# Minibinder mutants against Arabidopsis E2 17

The target is probable ubiquitin-conjugating enzyme E2 17 from Arabidopsis thaliana.

Target sequence: MTSSSESTRKGLTKIATNRLQKEFMEWQTNPPSGFKHRVSDNLQRWIIEVHGVPGTLYANETYQLQVEFPEHYPMEAPQVIFQHPAPLHPHIYSNGHICLDVLYDSWSPAMRLSSICLSILSMLSSSSVKQKPKDNDHYLKNCKHGRSPKETRWRFHDDKV

Starting minibinder: MKTVKELLKEAEEQLRREYEGAEAEKALKKVRGFVQFLVDDITEEDAGPEYLRRLARDFVKKLGRDDDRVVNLLYQIGLAVIREKNQ

Structure prediction before any mutation:
Amino acid sequence: MTSSSESTRKGLTKIATNRLQKEFMEWQTNPPSGFKHRVSDNLQRWIIEVHGVPGTLYANETYQLQVEFPEHYPMEAPQVIFQHPAPLHPHIYSNGHICLDVLYDSWSPAMRLSSICLSILSMLSSSSVKQKPKDNDHYLKNCKHGRSPKETRWRFHDDKV
Amino acid sequence: MKTVKELLKEAEEQLRREYEGAEAEKALKKVRGFVQFLVDDITEEDAGPEYLRRLARDFVKKLGRDDDRVVNLLYQIGLAVIREKNQ
Repeated sequence: MTSSSESTRKGLTKIATNRLQKEFMEWQTNPPSGFKHRVSDNLQRWIIEVHGVPGTLYANETYQLQVEFPEHYPMEAPQVIFQHPAPLHPHIYSNGHICLDVLYDSWSPAMRLSSICLSILSMLSSSSVKQKPKDNDHYLKNCKHGRSPKETRWRFHDDKV
Repeated sequence: MKTVKELLKEAEEQLRREYEGAEAEKALKKVRGFVQFLVDDITEEDAGPEYLRRLARDFVKKLGRDDDRVVNLLYQIGLAVIREKNQ
């Protein structure tokens, strides 16, 4: 690390930066099928296009994920949220928050963003209905603006995906 | 000097003494993931002994225990990873 003093002052560790540079290169050369990284100069915040799988309810649909990497990535999971409009799915809230255990309790520092993306696509592909979570209105009502599912999950939803 | 594999086995044995059933399985998975992260991402340039010790301590704290034995084993695994990469 060391090529960007602004990056170190904003708190990405050298380990996080090196890991993200490796994952960036992997996405340039061998991106996971169904995904496209919309490249920017911000290594810490990625926009990922998600293409629905043929034969599922989401065929021919495209969605956007916003991914923000924490200072101590990969020891802490990245924040992964659908940008508006979010897909209509029983485990995706209308504000884009995703109820999927690999983003929280099942996160492992050995995981890569590509693994998370594939898990999200698998979750989408397994649904037989396009319908928001039953507790969507309750969740949003108790969710502070901009709050991630990590921060609100304790109070209202111990759901597992 | 013990290998990464030998030290991981010792850490897994220690975890099995401290956790039971489903909780033990969850802790083992998390430790295996942490060790894989060390193998994949830790280099001598990035991590000195003091950093590795803090990293191990912070990880074990997230397991819900403040267990010096597991911390020391994970720290030693970090050192062993670096040694094996230099060979």

All structures and binding effects described here are computed predictions, not measurements.

## The Ile15 and Met75 surface

The first mutant carries F37I. In helix 2 of the binder, Phe37 rests against the target's Ile15, Pro74, Met75 and Pro109. Once F37I is introduced, the predicted interaction weakens sharply, and the starting design stays. The mutant cannot be placed reliably on the target. Isoleucine is still hydrophobic, but probably too short to span this patch as the ring does.

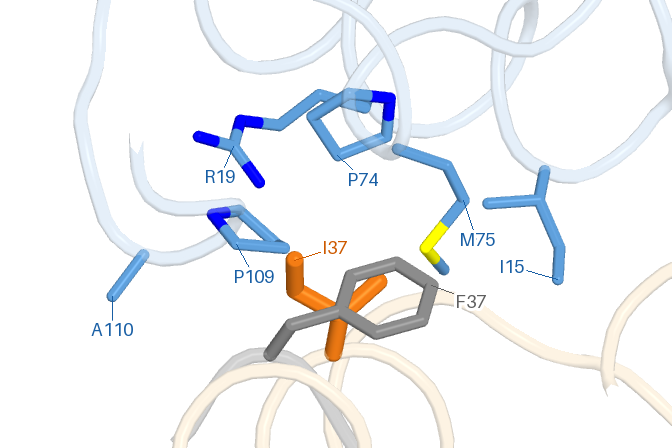
F37I near the target's Ile15, Pro74, Met75 and Pro109, with the old side chain gray, the new one orange and target residues blue. Each close-up shows one of several predicted models, with close polar atoms joined by dashes; the text goes by what most predictions agree on, which may be fewer bonds.

L55F changes a helix 3 leucine that lies against the target's Met75. With this mutation, predicted affinity falls far below that of the starting design. Phe55 reaches the target's Ile15 and His72 as well as Met75, while binder Asp46 loses its hydrogen bond to target Asn18. The larger ring may disturb the fit nearby despite touching more of the target.

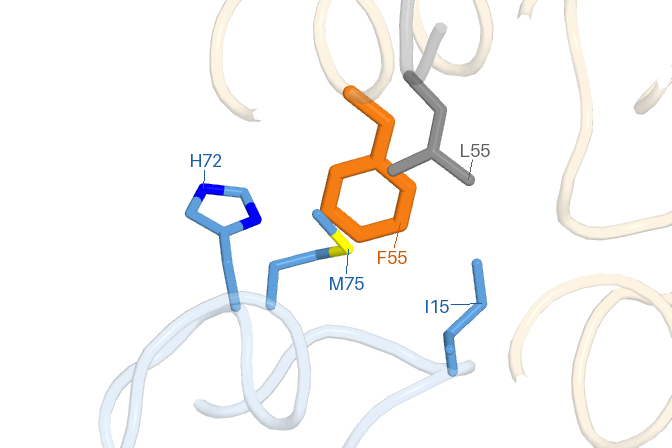
L55F beside the target's Ile15, His72 and Met75.

## The Arg19 salt bridge

D41S replaces a helix 2 aspartate that lies along the target's Arg19 and forms a salt bridge with it. The mutation is expected to weaken binding greatly. No dependable model of the complex emerges, but a short, neutral serine presumably cannot replace the charge pairing.

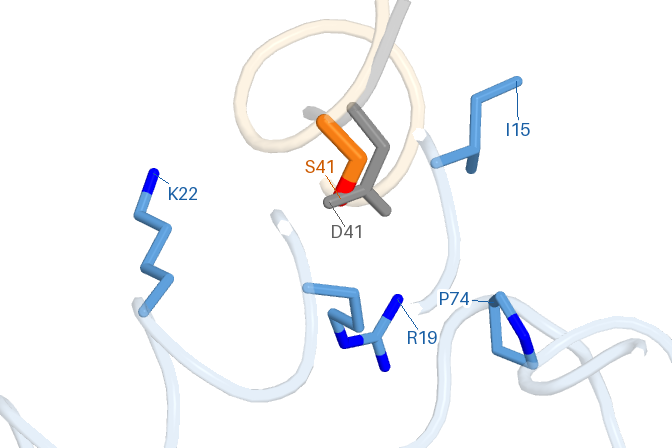
D41S with the target's Ile15, Arg19, Lys22 and Pro74.

D41P+K62T changes the same aspartate along with Lys62 of helix 3, which grazes the target's Met75 and Glu76. The short version: binding is predicted to be much worse. Pro41 makes no lasting contact and the binder shifts. Its Ile42 and Asp46 leave target Ile15, while its Ile42, Glu44 and Phe59 find target Lys22, Asn18 and Pro109, respectively. Proline removes the charge and may distort helix 2, though Thr62, only just reaching Met75, could contribute.

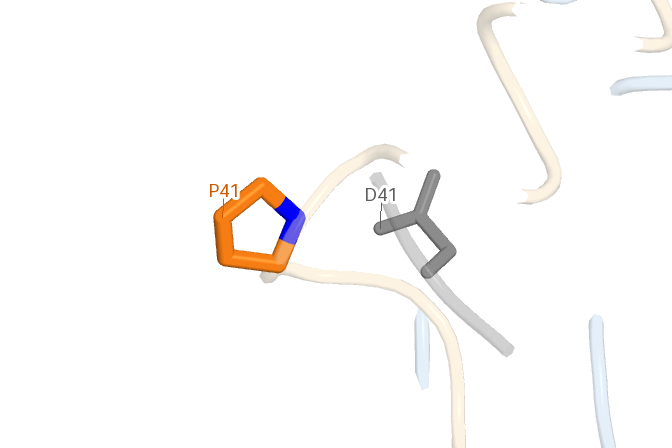
D41P, with the old binder laid onto the new pose.

## Helix 2 and the loop around Pro109

F37W+V70T enlarges the binder ring that meets the target's Ile15, Pro74, Met75 and Pro109, and changes a helix 4 valine with no stable target contact. Modelled in complex with the target, this mutant is seemingly a weaker binder. Trp37 keeps the same partners and Thr70 gains none, so the contacts do not explain the loss. Either mutation could be responsible.

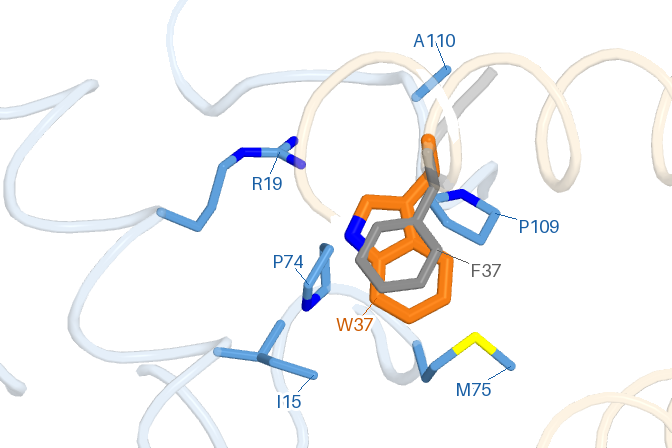
F37W among the target's Ile15, Pro74, Met75 and Pro109.

Q36S shortens a helix 2 glutamine that leans on the target's Ala110. When it comes to this mutation, predicted binding gets worse. Ser36 hardly reaches Ala110, and binder Ile42 and Asp46 lose their respective contacts with target Ile15 and Asn18. Serine is probably too small to support this side of the interface.

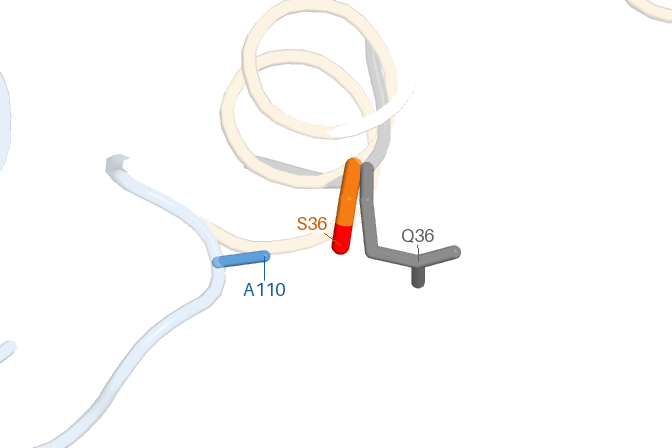
Q36S next to the target's Ala110.

G33E+Q76E changes Gly33 in helix 2, which skims the target's Ser108, Pro109 and Ala110, and Gln76 in helix 4, which has no regular target partner. Once both are introduced, the modelled interaction weakens greatly. Glu33 hydrogen bonds to Ser108 and presses against it and Ala110. Binder Glu45 gains a salt bridge to target Lys14, but the contacts lost with Q36S disappear here too. A glutamate may crowd a spot where glycine lets the helix sit close.

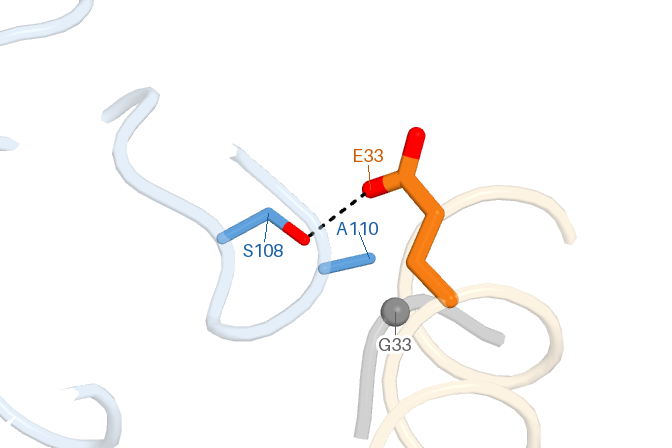
G33E beside the target's Ser108 and Ala110.

## Helix 3 beside Met75

L28I+F59M changes Leu28 in helix 2, which makes no consistent target contact, and Phe59 in helix 3, which sits against the target's Met75. Predicted affinity increases relative to the starting design, and this mutant becomes the best design so far. Ile28 stays off the target and Met59 only brushes Met75, so the contacts offer no clear explanation. The helices may settle together better, but neither mutation can be credited alone.

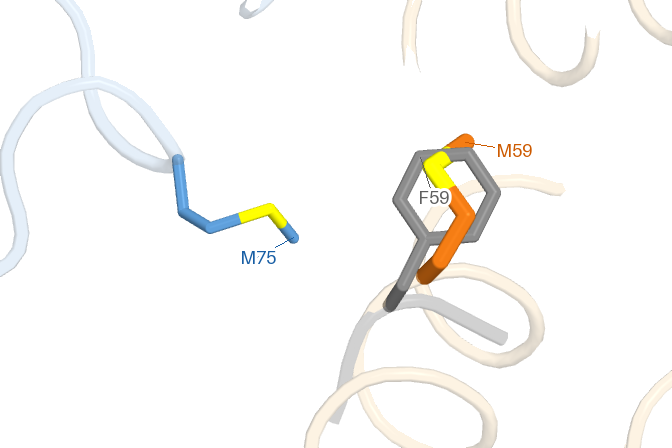
F59M next to the target's Met75.

## The face opposite Ser108, Pro109 and Ala110

G33E now comes alone, on the design carrying L28I+F59M, replacing the glycine that skims target Ser108, Pro109 and Ala110. It is expected to weaken binding severely. Glu33 again hydrogen bonds to Ser108 and contacts Ala110, but binder Gln36 loses Ala110 and binder Asp40 loses its salt bridge to target Arg112. Binder Lys62 trades its salt bridge with target Glu76 for a hydrogen bond to the Met75 backbone. G33E is thus enough for a large loss, probably by wedging helix 2 away from the loop.

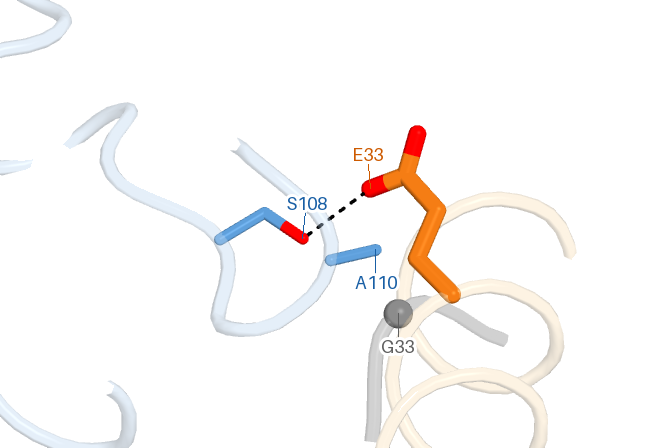
G33E with the target's Ser108 and Ala110.

Q36W+L55K replaces the binder glutamine on target Ala110 and the leucine that now only lightly meets target Met75. In short, the prediction is much worse binding. Trp36 keeps Ala110, Lys55 just reaches target His72, and salt bridges from binder Asp41 to target Lys22 and binder Lys62 to target Glu76 vanish. A charge beside the hydrophobic patch is a plausible cause, as is tryptophan's bulk.

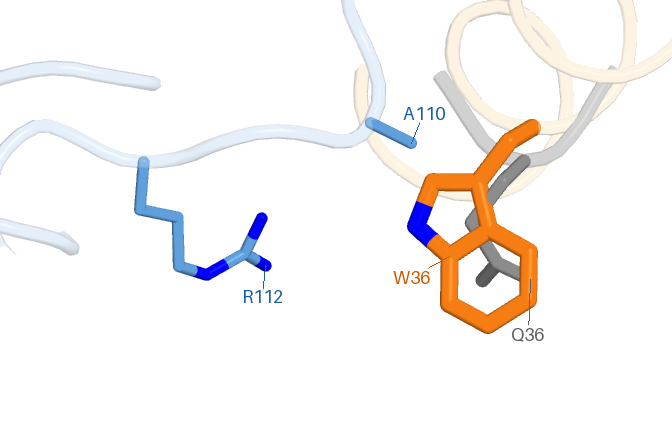
Q36W near the target's Ala110 and Arg112.

F37R puts arginine in place of the binder ring covering target Ile15, Pro74, Met75 and Pro109. As modelled, this mutant appears to be a far weaker binder. Its position on the target is uncertain. A flexible, charged side chain likely suits this nonpolar patch poorly, especially with the target's Arg19 nearby.

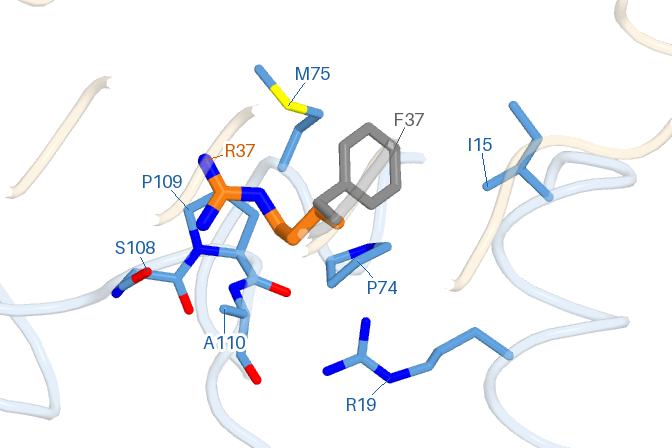
F37R laid onto the earlier design's pose, with the target's Ile15, Arg19, Pro74, Met75 and Pro109.

## The rim of the hydrophobic patch

Y51E replaces a helix 3 tyrosine in contact with the target's Ile15. Here predicted binding gets better, and Y51E joins the best design so far. Glu51 still meets Ile15, as binder Leu55 now does. Binder Asp58 settles against target Met75, and binder Glu45 gains a backbone hydrogen bond with target Lys14. The slimmer side chain may let helix 3 sit closer, and its charge may suit the basic target helix.

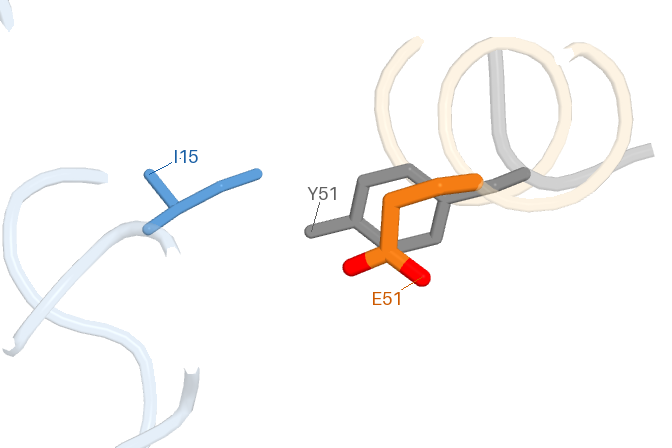
Y51E beside the target's Ile15.

E45K reverses the charge of the binder loop residue that makes that backbone hydrogen bond with target Lys14. Once it is introduced, the predicted interaction persists about unaltered, and the mutation is not kept. Lys45 has no lasting partner, and binder Leu55 loses target Ile15. This suggests that neither lost contact contributes much.

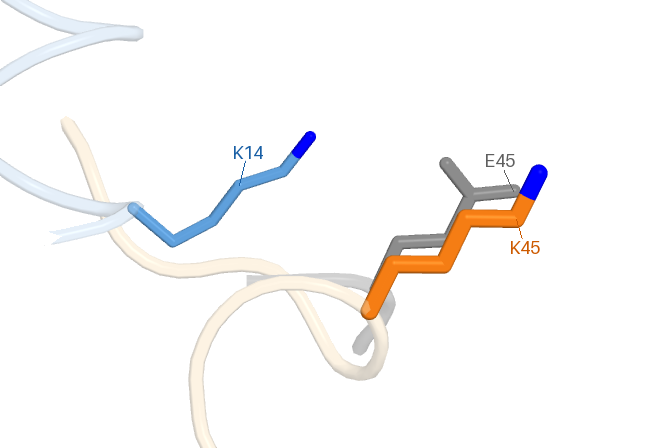
E45K near the target's Lys14.

D41E+D58I alters the binder's salt bridge partner for target Arg19, together with Asp58, which touches target Met75 close to the like charge of target Glu76. Computed affinity decreases relative to the best design so far. Glu41 keeps the bridge and Ile58 contacts target His72 and Met75. Binder Lys30 gains a salt bridge to target Asp105, while binder Lys62 leaves Met75. These mostly reasonable contacts do not account for the decline, and the two mutations cannot be separated.

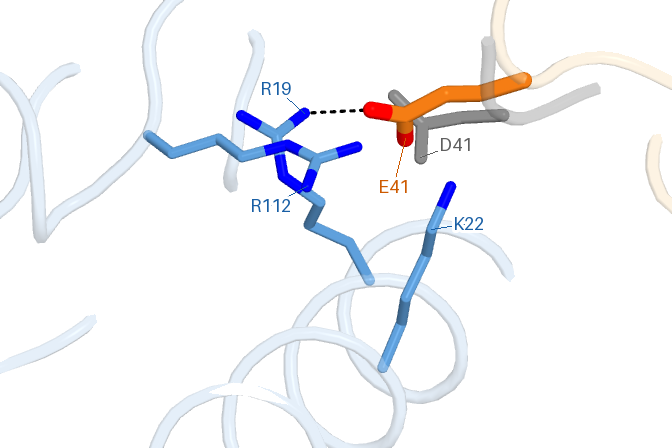
D41E with the target's Arg19, Lys22 and Arg112.

Q36I swaps the binder glutamine on target Ala110 for a branched hydrophobic residue. It is expected to leave binding about as is, and is not carried forward. Ile36 holds Ala110, although the contacts gained elsewhere with Y51E are lost. Taken with Q36S, this suggests that reaching Ala110 matters more than having an amide.

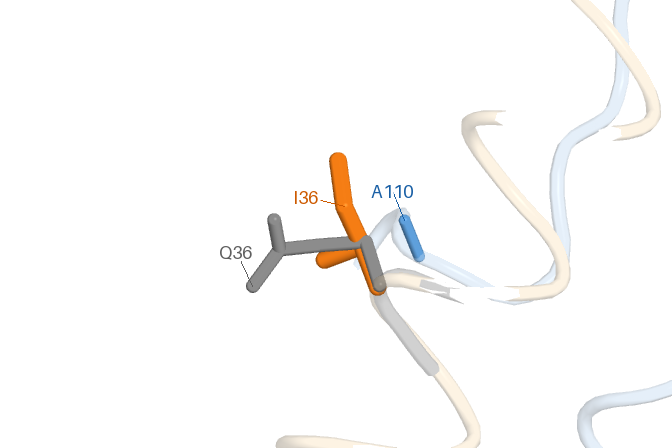
Q36I next to the target's Ala110.

D46V+D67S changes two binder loop aspartates: Asp46 hydrogen bonds to the target's Asn18, and Asp67 has no stable target contact. In brief, better binding is predicted, and both mutations enter the best design so far. Val46 nestles against target Lys14 and Ile15, while Ser67 stays uninvolved. The binder's Glu45, Leu55 and Lys62 lose contacts with target Lys14, Ile15 and Met75, respectively. Nonpolar packing at position 46 may be worth more than an exposed hydrogen bond, but D67S could also contribute.

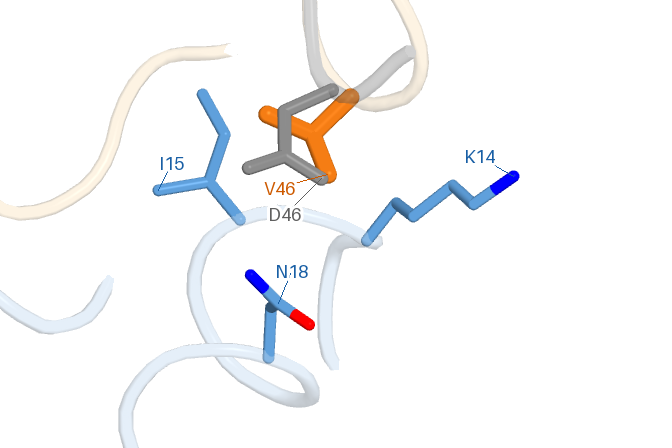
D46V among the target's Lys14, Ile15 and Asn18.

## The center, between Arg19 and Met75

F37D+E51L replaces the binder ring on target Ile15, Pro74, Met75 and Pro109, and the glutamate touching Ile15. Modelled with the target, the mutant seems a much weaker binder. No trustworthy arrangement of the complex results. Burying an aspartate in the nonpolar patch is the likelier cause, given the other mutants at position 37, though E51L is not tested alone.

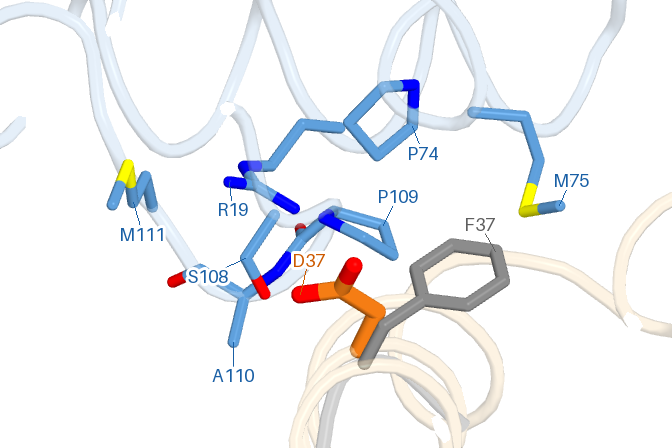
F37D laid onto the earlier design's pose, with the target's Arg19, Pro74, Met75 and Pro109.

D41S+L55F changes the binder aspartate paired with target Arg19 and the leucine against target Met75. With this pair, predicted binding gets much worse, and neither mutation is kept. Ser41 only grazes target Ile15 and Arg19, while Phe55 contacts Ile15 and Met75. Binder Asp40 loses its backbone hydrogen bond with target Lys22, and binder Asp58 leaves Met75 as binder Lys62 hydrogen bonds to that residue's backbone. Each mutation alone is costly in the starting design, so both probably contribute.

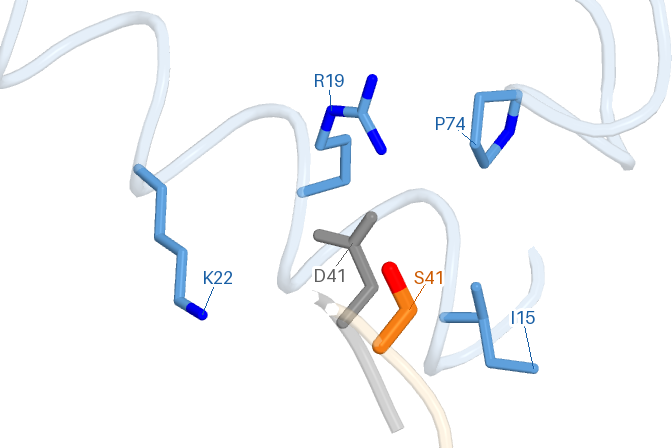
D41S near the target's Ile15, Arg19, Lys22 and Pro74.

## The whole interface

The best design overall carries L28I+D46V+Y51E+F59M+D67S. It is predicted to bind far better than the starting design, and its interface is modelled with confidence.

Final sequence: MKTVKELLKEAEEQLRREYEGAEAEKAIKKVRGFVQFLVDDITEEVAGPEELRRLARDMVKKLGRDSDRVVNLLYQIGLAVIREKNQ

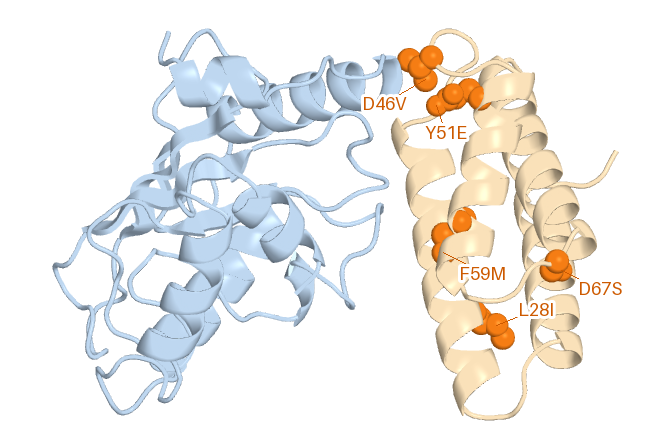
The final complex, with the target pale blue, the binder pale orange and side chains that differ from the start as orange spheres.

The predictions favor a binder anchored by helix 2, with Phe37 on the target's Ile15, Pro74, Met75 and Pro109, and Asp41 paired with target Arg19. Alongside them, binder Phe34 contacts Met75 and binder Asp40 engages target Lys22 and Arg112, though neither is varied here. Facing the target's Ala110, they favor glycine at binder position 33 and a side chain with some reach, glutamine or isoleucine, at 36.

Around that center, the predictions favor medium-sized binder side chains over aromatic rings: glutamate at 51, leucine at 55 and methionine at 59, the last seen only together with Ile28. Valine at 46, seen only together with Ser67, appears to suit the target's Lys14 and Ile15.

They argue against a smaller or charged residue at binder position 37, loss of the acid at 41, glutamate at 33, serine at 36 and phenylalanine at 55. Extra contacts are not enough: G33E and L55F both add some, and both are predicted to bind far worse.